Binder design against an Escherichia coli transferase

The chemical problem at this site was how to cover a mixed surface: valines and an isoleucine lay among loops that carried acidic side chains and polar backbone groups. A binder had to bury the hydrocarbon without leaving polar groups short of partners. The target was an Escherichia coli transferase, possibly a single domain of it, and the starting design was a 70-residue minibinder. All structures and binding outcomes here came from computed models of the complex, and none was measured.

Target sequence: MLKRKIFRLQTRYIIDETAGEVVIGANTRICHGAVIQGPVVIGANCLIGNYAFIRPGTIISNGVKIGFATEIKNAVIEAEATIGPQCFIADSVVANQAYLGAQSTYQ

Starting binder: GRTLFLLKPLDSDSPAAIAAVIKDGVLRKADGEPLEVVDPEAVKRAAESKLEFDIQDANGKRYRVRKLSP

This is the structural model for those sequences.
Amino acid sequence: MLKRKIFRLQTRYIIDETAGEVVIGANTRICHGAVIQGPVVIGANCLIGNYAFIRPGTIISNGVKIGFATEIKNAVIEAEATIGPQCFIADSVVANQAYLGAQSTYQ
Amino acid sequence: GRTLFLLKPLDSDSPAAIAAVIKDGVLRKADGEPLEVVDPEAVKRAAESKLEFDIQDANGKRYRVRKLSP
């Protein structure tokens, strides 16, 4: 009988609060490889994509989806916005329900 | 950079918190809704010098404000 060792890959993400607190709302999923550097507030029911980099001064409101490897600094992402993969968003406000396609730069 | 605040309602037994920022010298909820406060100048001064303070909005609803440092 063949014995199998089942490997469970654990989701790993970094919460770095050395510069300020990180607050994360209910039912928000933070995917593997994400890095969140406080001060940051993330609301409820969000998806923070793999390898997203959320930098200080950022608020991610409820129901926001952040794509793969997107970097956000010092920005407000209003509710229900969808941010595509590999974006850079800085020093700005993204309106509620906005859709930003892949590789968008906003500052 | 942007200074972040967390508003905790004092008149609710729910622990729901609201993110806020200062825009144009005024404390605003992050969802874009304005927060009309009693004595806006006192709130502005408190936000500049304190990590935690209480405010009252124009409807009488009270909040504990916590500055997320720095």

Each variant was made from the best design so far, the incumbent, and compared with it.

Variant 1. Under the swaps of binder alanine 30 to leucine and arginine 66 to tyrosine, predicted affinity moved downward. Ala30 had rested on target Ile59, and Arg66 had formed a salt bridge with target Glu21. The variant could not be placed reliably on the target. Tyrosine lacked the charge and leucine may have crowded its neighbors, but their effects could not be separated.

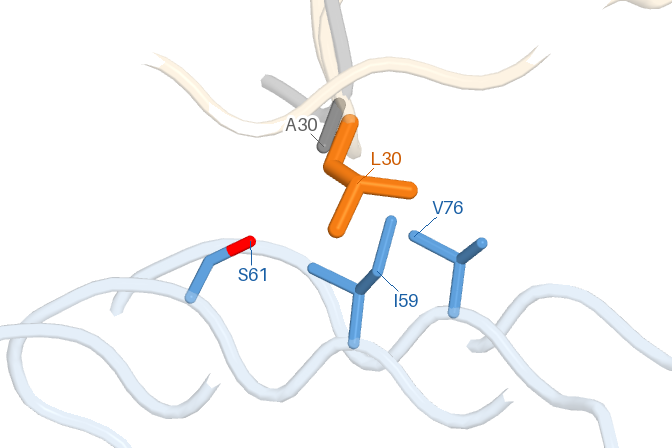
Alanine 30 to leucine, overlaid on the earlier pose near target Ile59, Ser61 and Val76, with the old side chain gray, the new one orange and target residues blue. Each close-up shows one of several predicted models, with close polar atoms joined by dashes; the description keeps to bonds found in a majority of the models.

Variant 2. Binder alanine 19 to lysine was a large predicted loss for binding. The alanine, on the second strand, had lain against target Val41 and Ile59. No dependable complex emerged with lysine, probably because a long, charged side chain suited that nonpolar spot poorly.

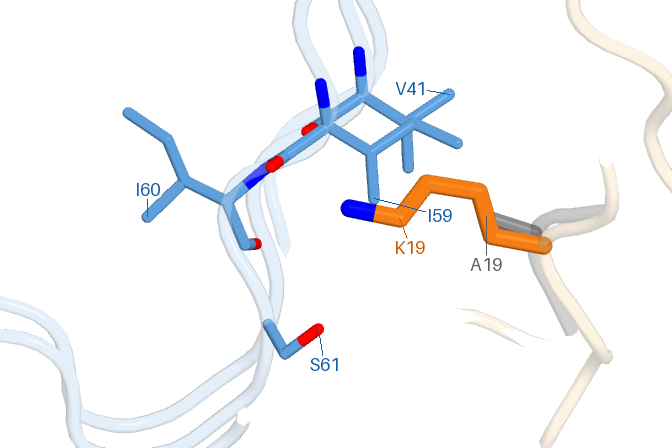
Alanine 19 to lysine, overlaid on the earlier pose beside target Val41 and Ile59.

Variant 3. Applied to the incumbent, arginine 2 to phenylalanine with leucine 4 to glutamate strongly disfavored modelled binding. Arg2 had touched target Gly57 and hydrogen bonded with target Asn74, while Leu4, on the first strand, had covered target Pro39, Val40, Gly57 and Ile59. The variant's placement was uncertain. A buried carboxylate or the loss of a polar side chain could each have been responsible.

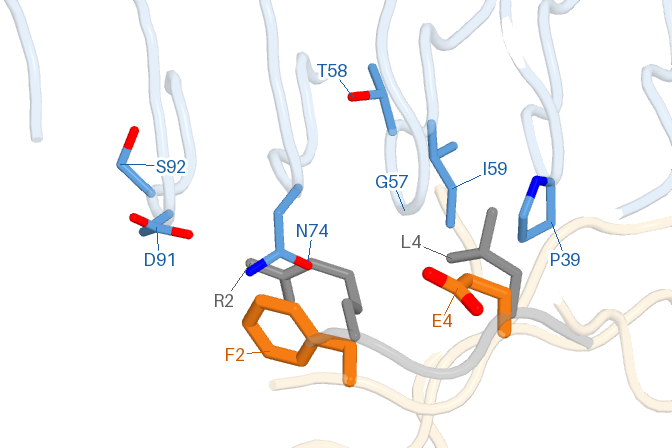
Arginine 2 to phenylalanine and leucine 4 to glutamate, overlaid on the earlier pose near target Pro39, Gly57, Ile59 and Asn74.

Variant 4. Under binder arginine 2 to asparagine, computed affinity moved sharply upward. This loop residue still lay against target Gly57 and Asn74 and kept its backbone hydrogen bond to Asn74, but its side chain now bonded to the backbone of Gly57 instead of Asn74. Binder Leu6 also settled onto target Val23 and Val41. The short amide plausibly met the target backbone while letting the first strand sit closer. Asn2 was carried forward.

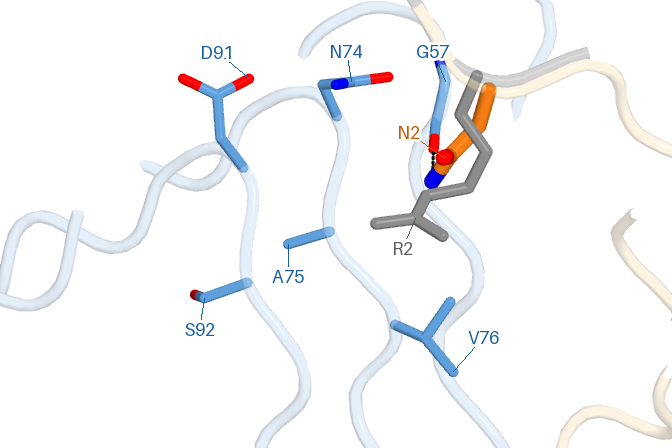
Arginine 2 to asparagine, with target Gly57 and Asn74.

Variant 5. Binder leucine 6 to lysine was a heavy loss for predicted binding. Lysine traded leucine's contact with target Val23 and Val41 for a salt bridge to target Glu21, and binder Ala19 came off target Ile59. An ion pair, which has to compete with water, apparently could not repay the lost nonpolar contact.

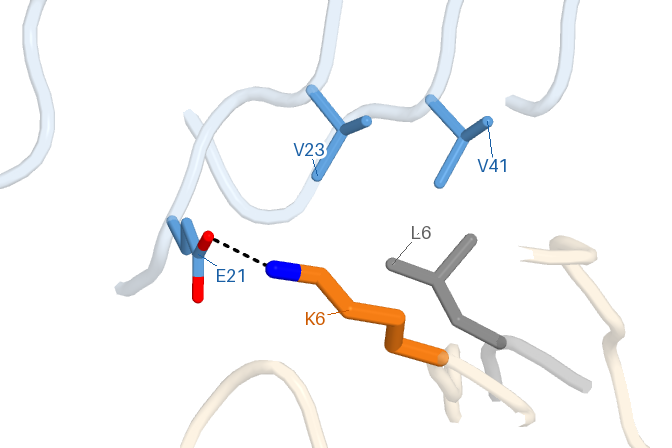
Leucine 6 to lysine, with target Glu21, Val23 and Val41.

Variant 6. Applied to the incumbent, asparagine 2 to tyrosine with leucine 68 to lysine was predicted to disfavor binding greatly. Asn2 had hydrogen bonded with target Gly57 and Asn74, and Leu68, in a loop, had leaned on target Val23. The model found no trustworthy arrangement. A bulky ring had replaced the amide and a charge had replaced a nonpolar contact, so either might have done the damage.

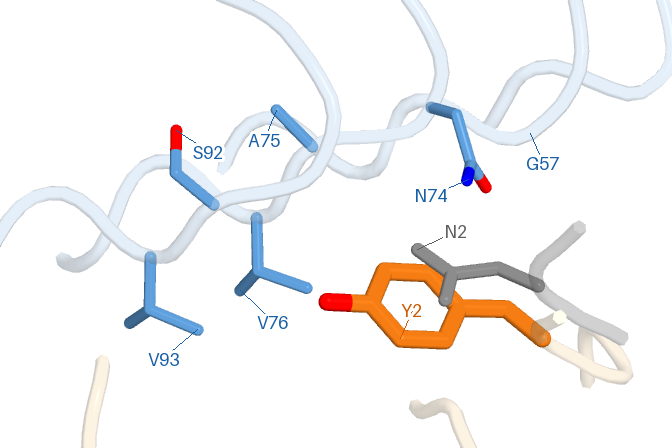
Asparagine 2 to tyrosine, with target Gly57, Asn74 and Val76.

Variant 7. Under binder alanine 30 to valine, modelled affinity moved downward. Valine still touched target Ile59, but the hydrogen bond from the Ala30 backbone to target Ser61 disappeared. Branching close to the main chain may have displaced the loop, suggesting little spare room here.

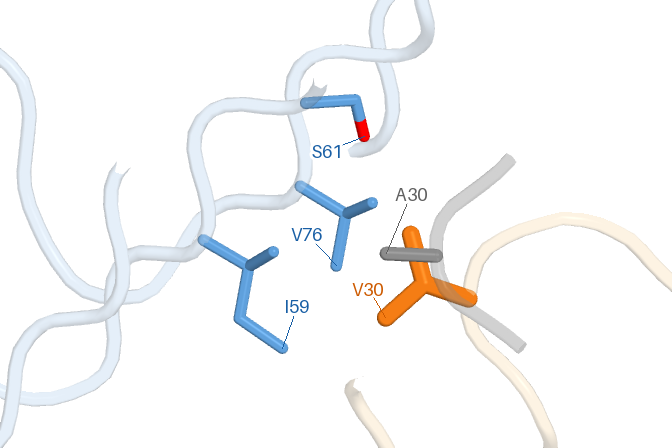
Alanine 30 to valine, with target Ile59, Ser61 and Val76.

Variant 8. Binder glycine 1 to serine with leucine 4 to tyrosine was a large loss for computed binding. Gly1 had only grazed target Asn74, whereas Leu4 had filled the patch around target Pro39 and Ile59. The variant had no dependable binding position. An oversized ring at position 4 seemed the likelier cause, though neither swap was tried alone.

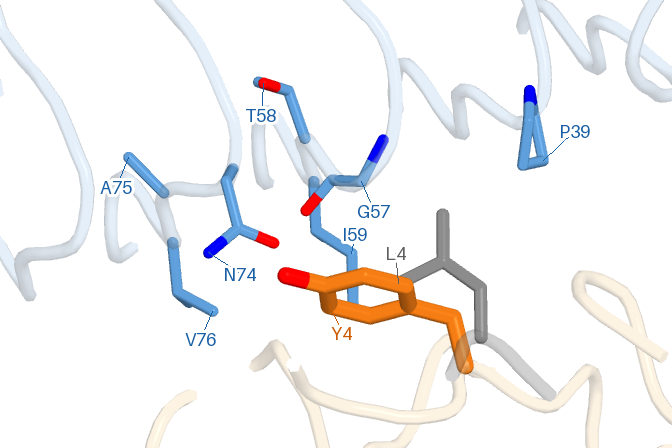
Leucine 4 to tyrosine, overlaid on the earlier pose near target Pro39, Gly57 and Ile59.

Variant 9. Applied to the incumbent, alanine 30 to leucine with aspartate 31 to glutamate strongly disfavored predicted binding. Ala30 had engaged target Ile59 and Ser61, and Asp31 had brushed target Ser61 and Glu78. The new complex was too uncertain to interpret. Crowding at position 30 would fit the earlier variants, but the longer acid might also have been repelled by Glu78.

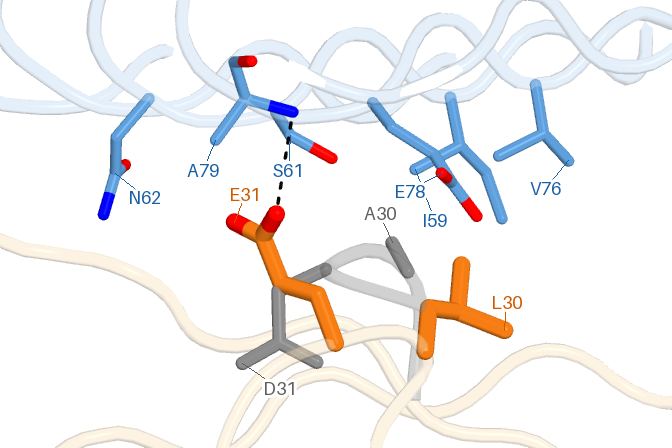
Alanine 30 to leucine and aspartate 31 to glutamate, with target Ile59, Ser61 and Glu78.

Variant 10. Under binder glycine 1 to proline and leucine 68 to valine, predicted affinity moved upward. Proline, like glycine, hardly reached target Asn74. Position 68 shifted from target Val23 to target Glu21 and Val41. Valine may have fitted more snugly, or proline may have stiffened the terminus; this pair did not distinguish them. Both swaps were kept.

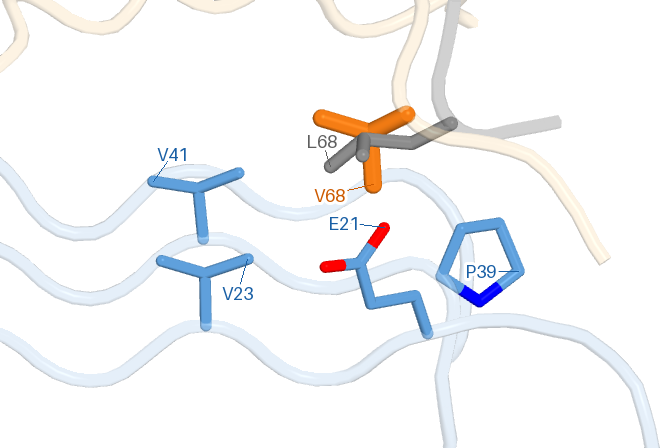
Leucine 68 to valine, with target Glu21, Val23 and Val41.

Variant 11. Binder arginine 66 to isoleucine was a large modelled loss for binding. It removed the fifth strand's salt bridge with target Glu21, and the binder no longer docked convincingly. This lone swap suggested that the position needed a long, positive side chain, consistent with the earlier variant containing tyrosine there.

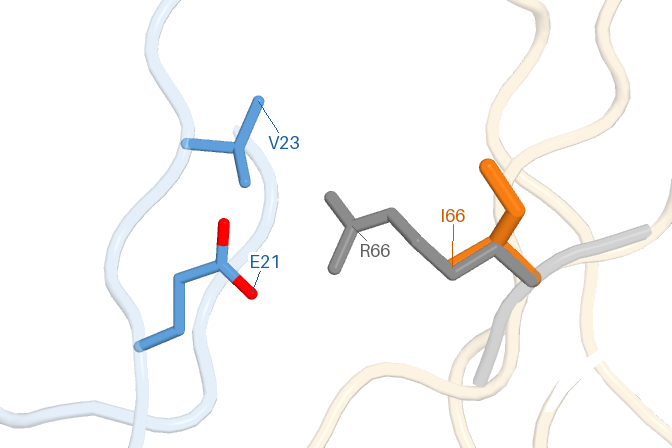
Arginine 66 to isoleucine, overlaid on the earlier pose near target Glu21 and Val23.

Variant 12. Applied to the incumbent, phenylalanine 5 to leucine strongly favored computed binding. Neither residue, on the first strand, made lasting contact with the target. Nearby, however, binder Asn2 gained a hydrogen bond to the backbone of target Asn74, binder Leu4 reached target Thr58, and binder Val21 met target Ile59, although binder Leu6 left target Val41. The effect was presumably indirect, perhaps a repacking of the binder that adjusted its strands. Leu5 joined the incumbent.

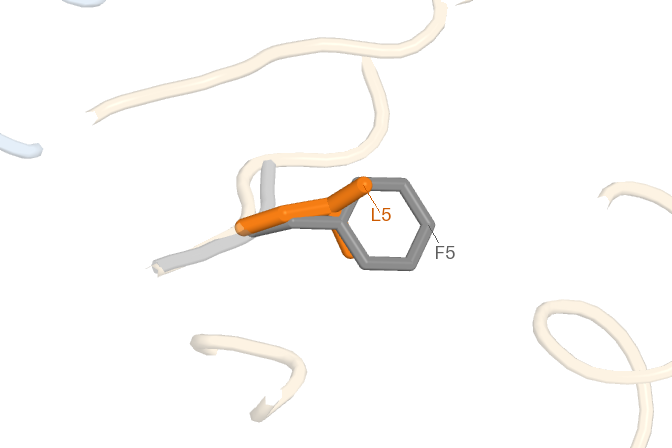
Phenylalanine 5 to leucine, with no target residue near enough to be drawn.

Variant 13. Under binder alanine 19 to glutamine and valine 21 to leucine, predicted affinity moved far downward. Both second-strand residues had sat on target Ile59, with Val21 also touching target Val76. No reliable complex was obtained. Together the larger side chains may have overfilled the space, though their shares were unknown.

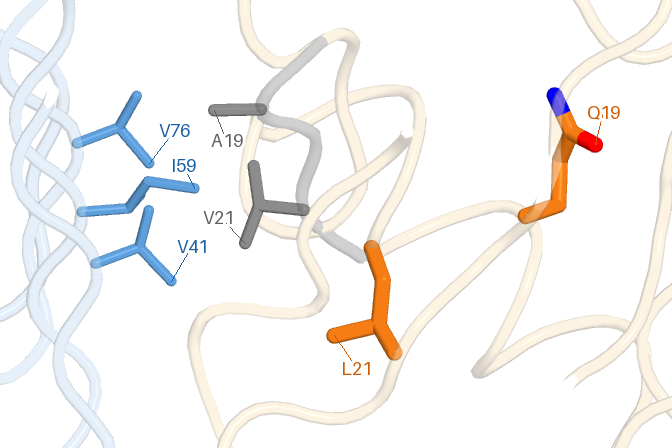
Alanine 19 to glutamine and valine 21 to leucine, overlaid on the earlier pose near target Val41, Ile59 and Val76.

Variant 14. Binder lysine 23 to proline with alanine 30 to serine was a major loss for modelled binding. Proline gave up lysine's contact with target Ser92 and Val93, and serine left target Ile59 while bonding through its backbone to target Ser61. Binder Leu4 lost target Thr58 and binder Arg28 lost target Val93, despite new contacts from binder Leu6 to target Val41 and binder Ser69 to the target Glu21 backbone. Proline may have distorted the second strand, but serine's weaker packing could also have contributed.

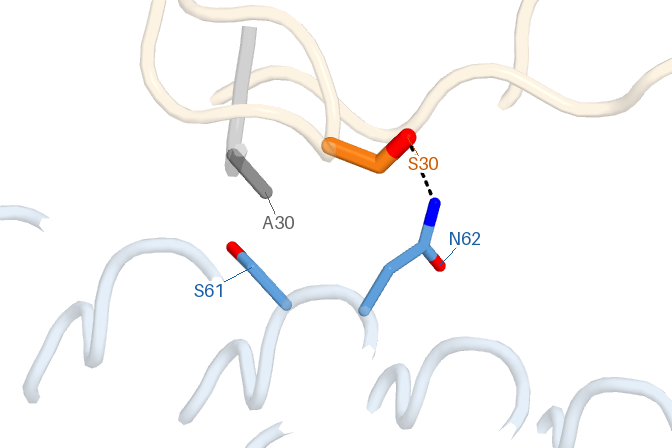
Alanine 30 to serine, with the old binder overlaid on the new pose near target Ser61 and Asn62.

Variant 15. Applied to the incumbent, valine 68 to leucine disfavored predicted binding. Valine had by then touched target Glu21, Val23 and Val41; leucine lost Val41 but added a backbone hydrogen bond with Glu21. Binder Ser69 reached target Pro39, while binder Leu4 lost target Val41 and Thr58 and binder Ala19 lost target Ile59. The longer side chain seemed to shift the binder off its central contacts. This reversal supported valine's own contribution in variant 10.

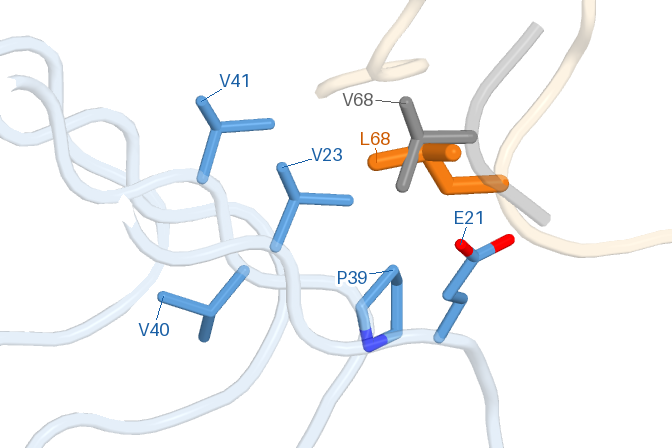
Valine 68 to leucine, with target Glu21, Val23 and Val41.

Variant 16. Under binder arginine 28 to asparagine, computed affinity moved steeply downward. From the third strand, arginine had paired with target Glu78 and lain across target Val93; the short, neutral asparagine did neither. Binder Leu4, Val21 and Lys23 lost target Thr58, Val76 and Ser92, respectively. Binder Leu6 gained target Val41 and binder Ser69 bonded to the target Glu21 backbone, evidently without compensating. Arginine probably anchored this edge through both charge and length.

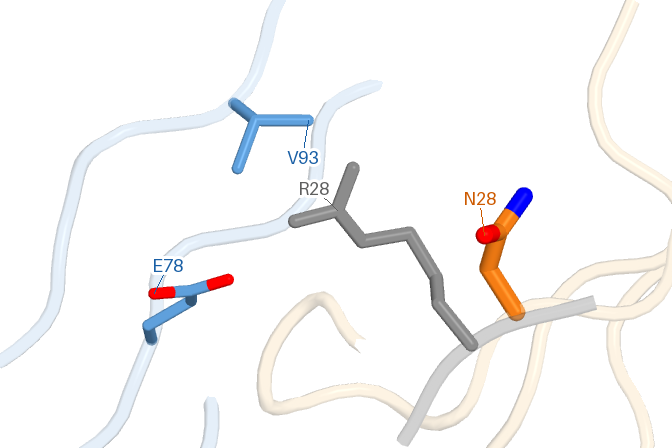
Arginine 28 to asparagine, with target Glu78 and Val93.

The best design overall was variant 12, carrying Pro1, Asn2, Leu5 and Val68. It was predicted to bind far better than the start, with a confidently modelled interface.

Final binder: PNTLLLLKPLDSDSPAAIAAVIKDGVLRKADGEPLEVVDPEAVKRAAESKLEFDIQDANGKRYRVRKVSP

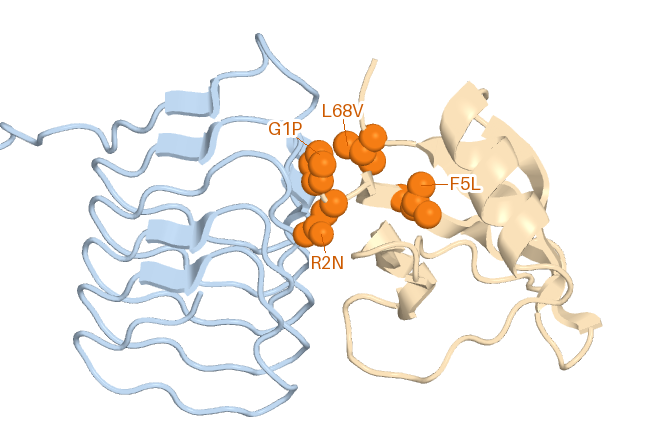
The whole final complex, with the target pale blue, the binder pale orange and side chains that differ from the start as orange spheres.

The predictions favored a compact, nonpolar center with polar anchors around it. Binder Leu4 covered target Pro39 to Val41 and Gly57 to Ile59, while binder Ala19, Val21 and Ala30 gathered around target Ile59. Binder Leu6 and Val68 covered target Val23, and binder Leu5 helped without touching the target. At the edges, the models preferred a short amide at binder position 2 for the target Gly57 and Asn74 backbone, and arginines at binder positions 28 and 66 for target Glu78 and Glu21. Binder Lys23 lay along target Ser92 and Val93, though it was never changed alone. The clearest things to avoid were lysine at binder positions 6 and 19, extra bulk at 30 and 68, and removal of either anchoring arginine. Paired swaps also cautioned, less firmly, against aromatic rings at binder positions 2 and 4, an acid at 4, and proline at 23.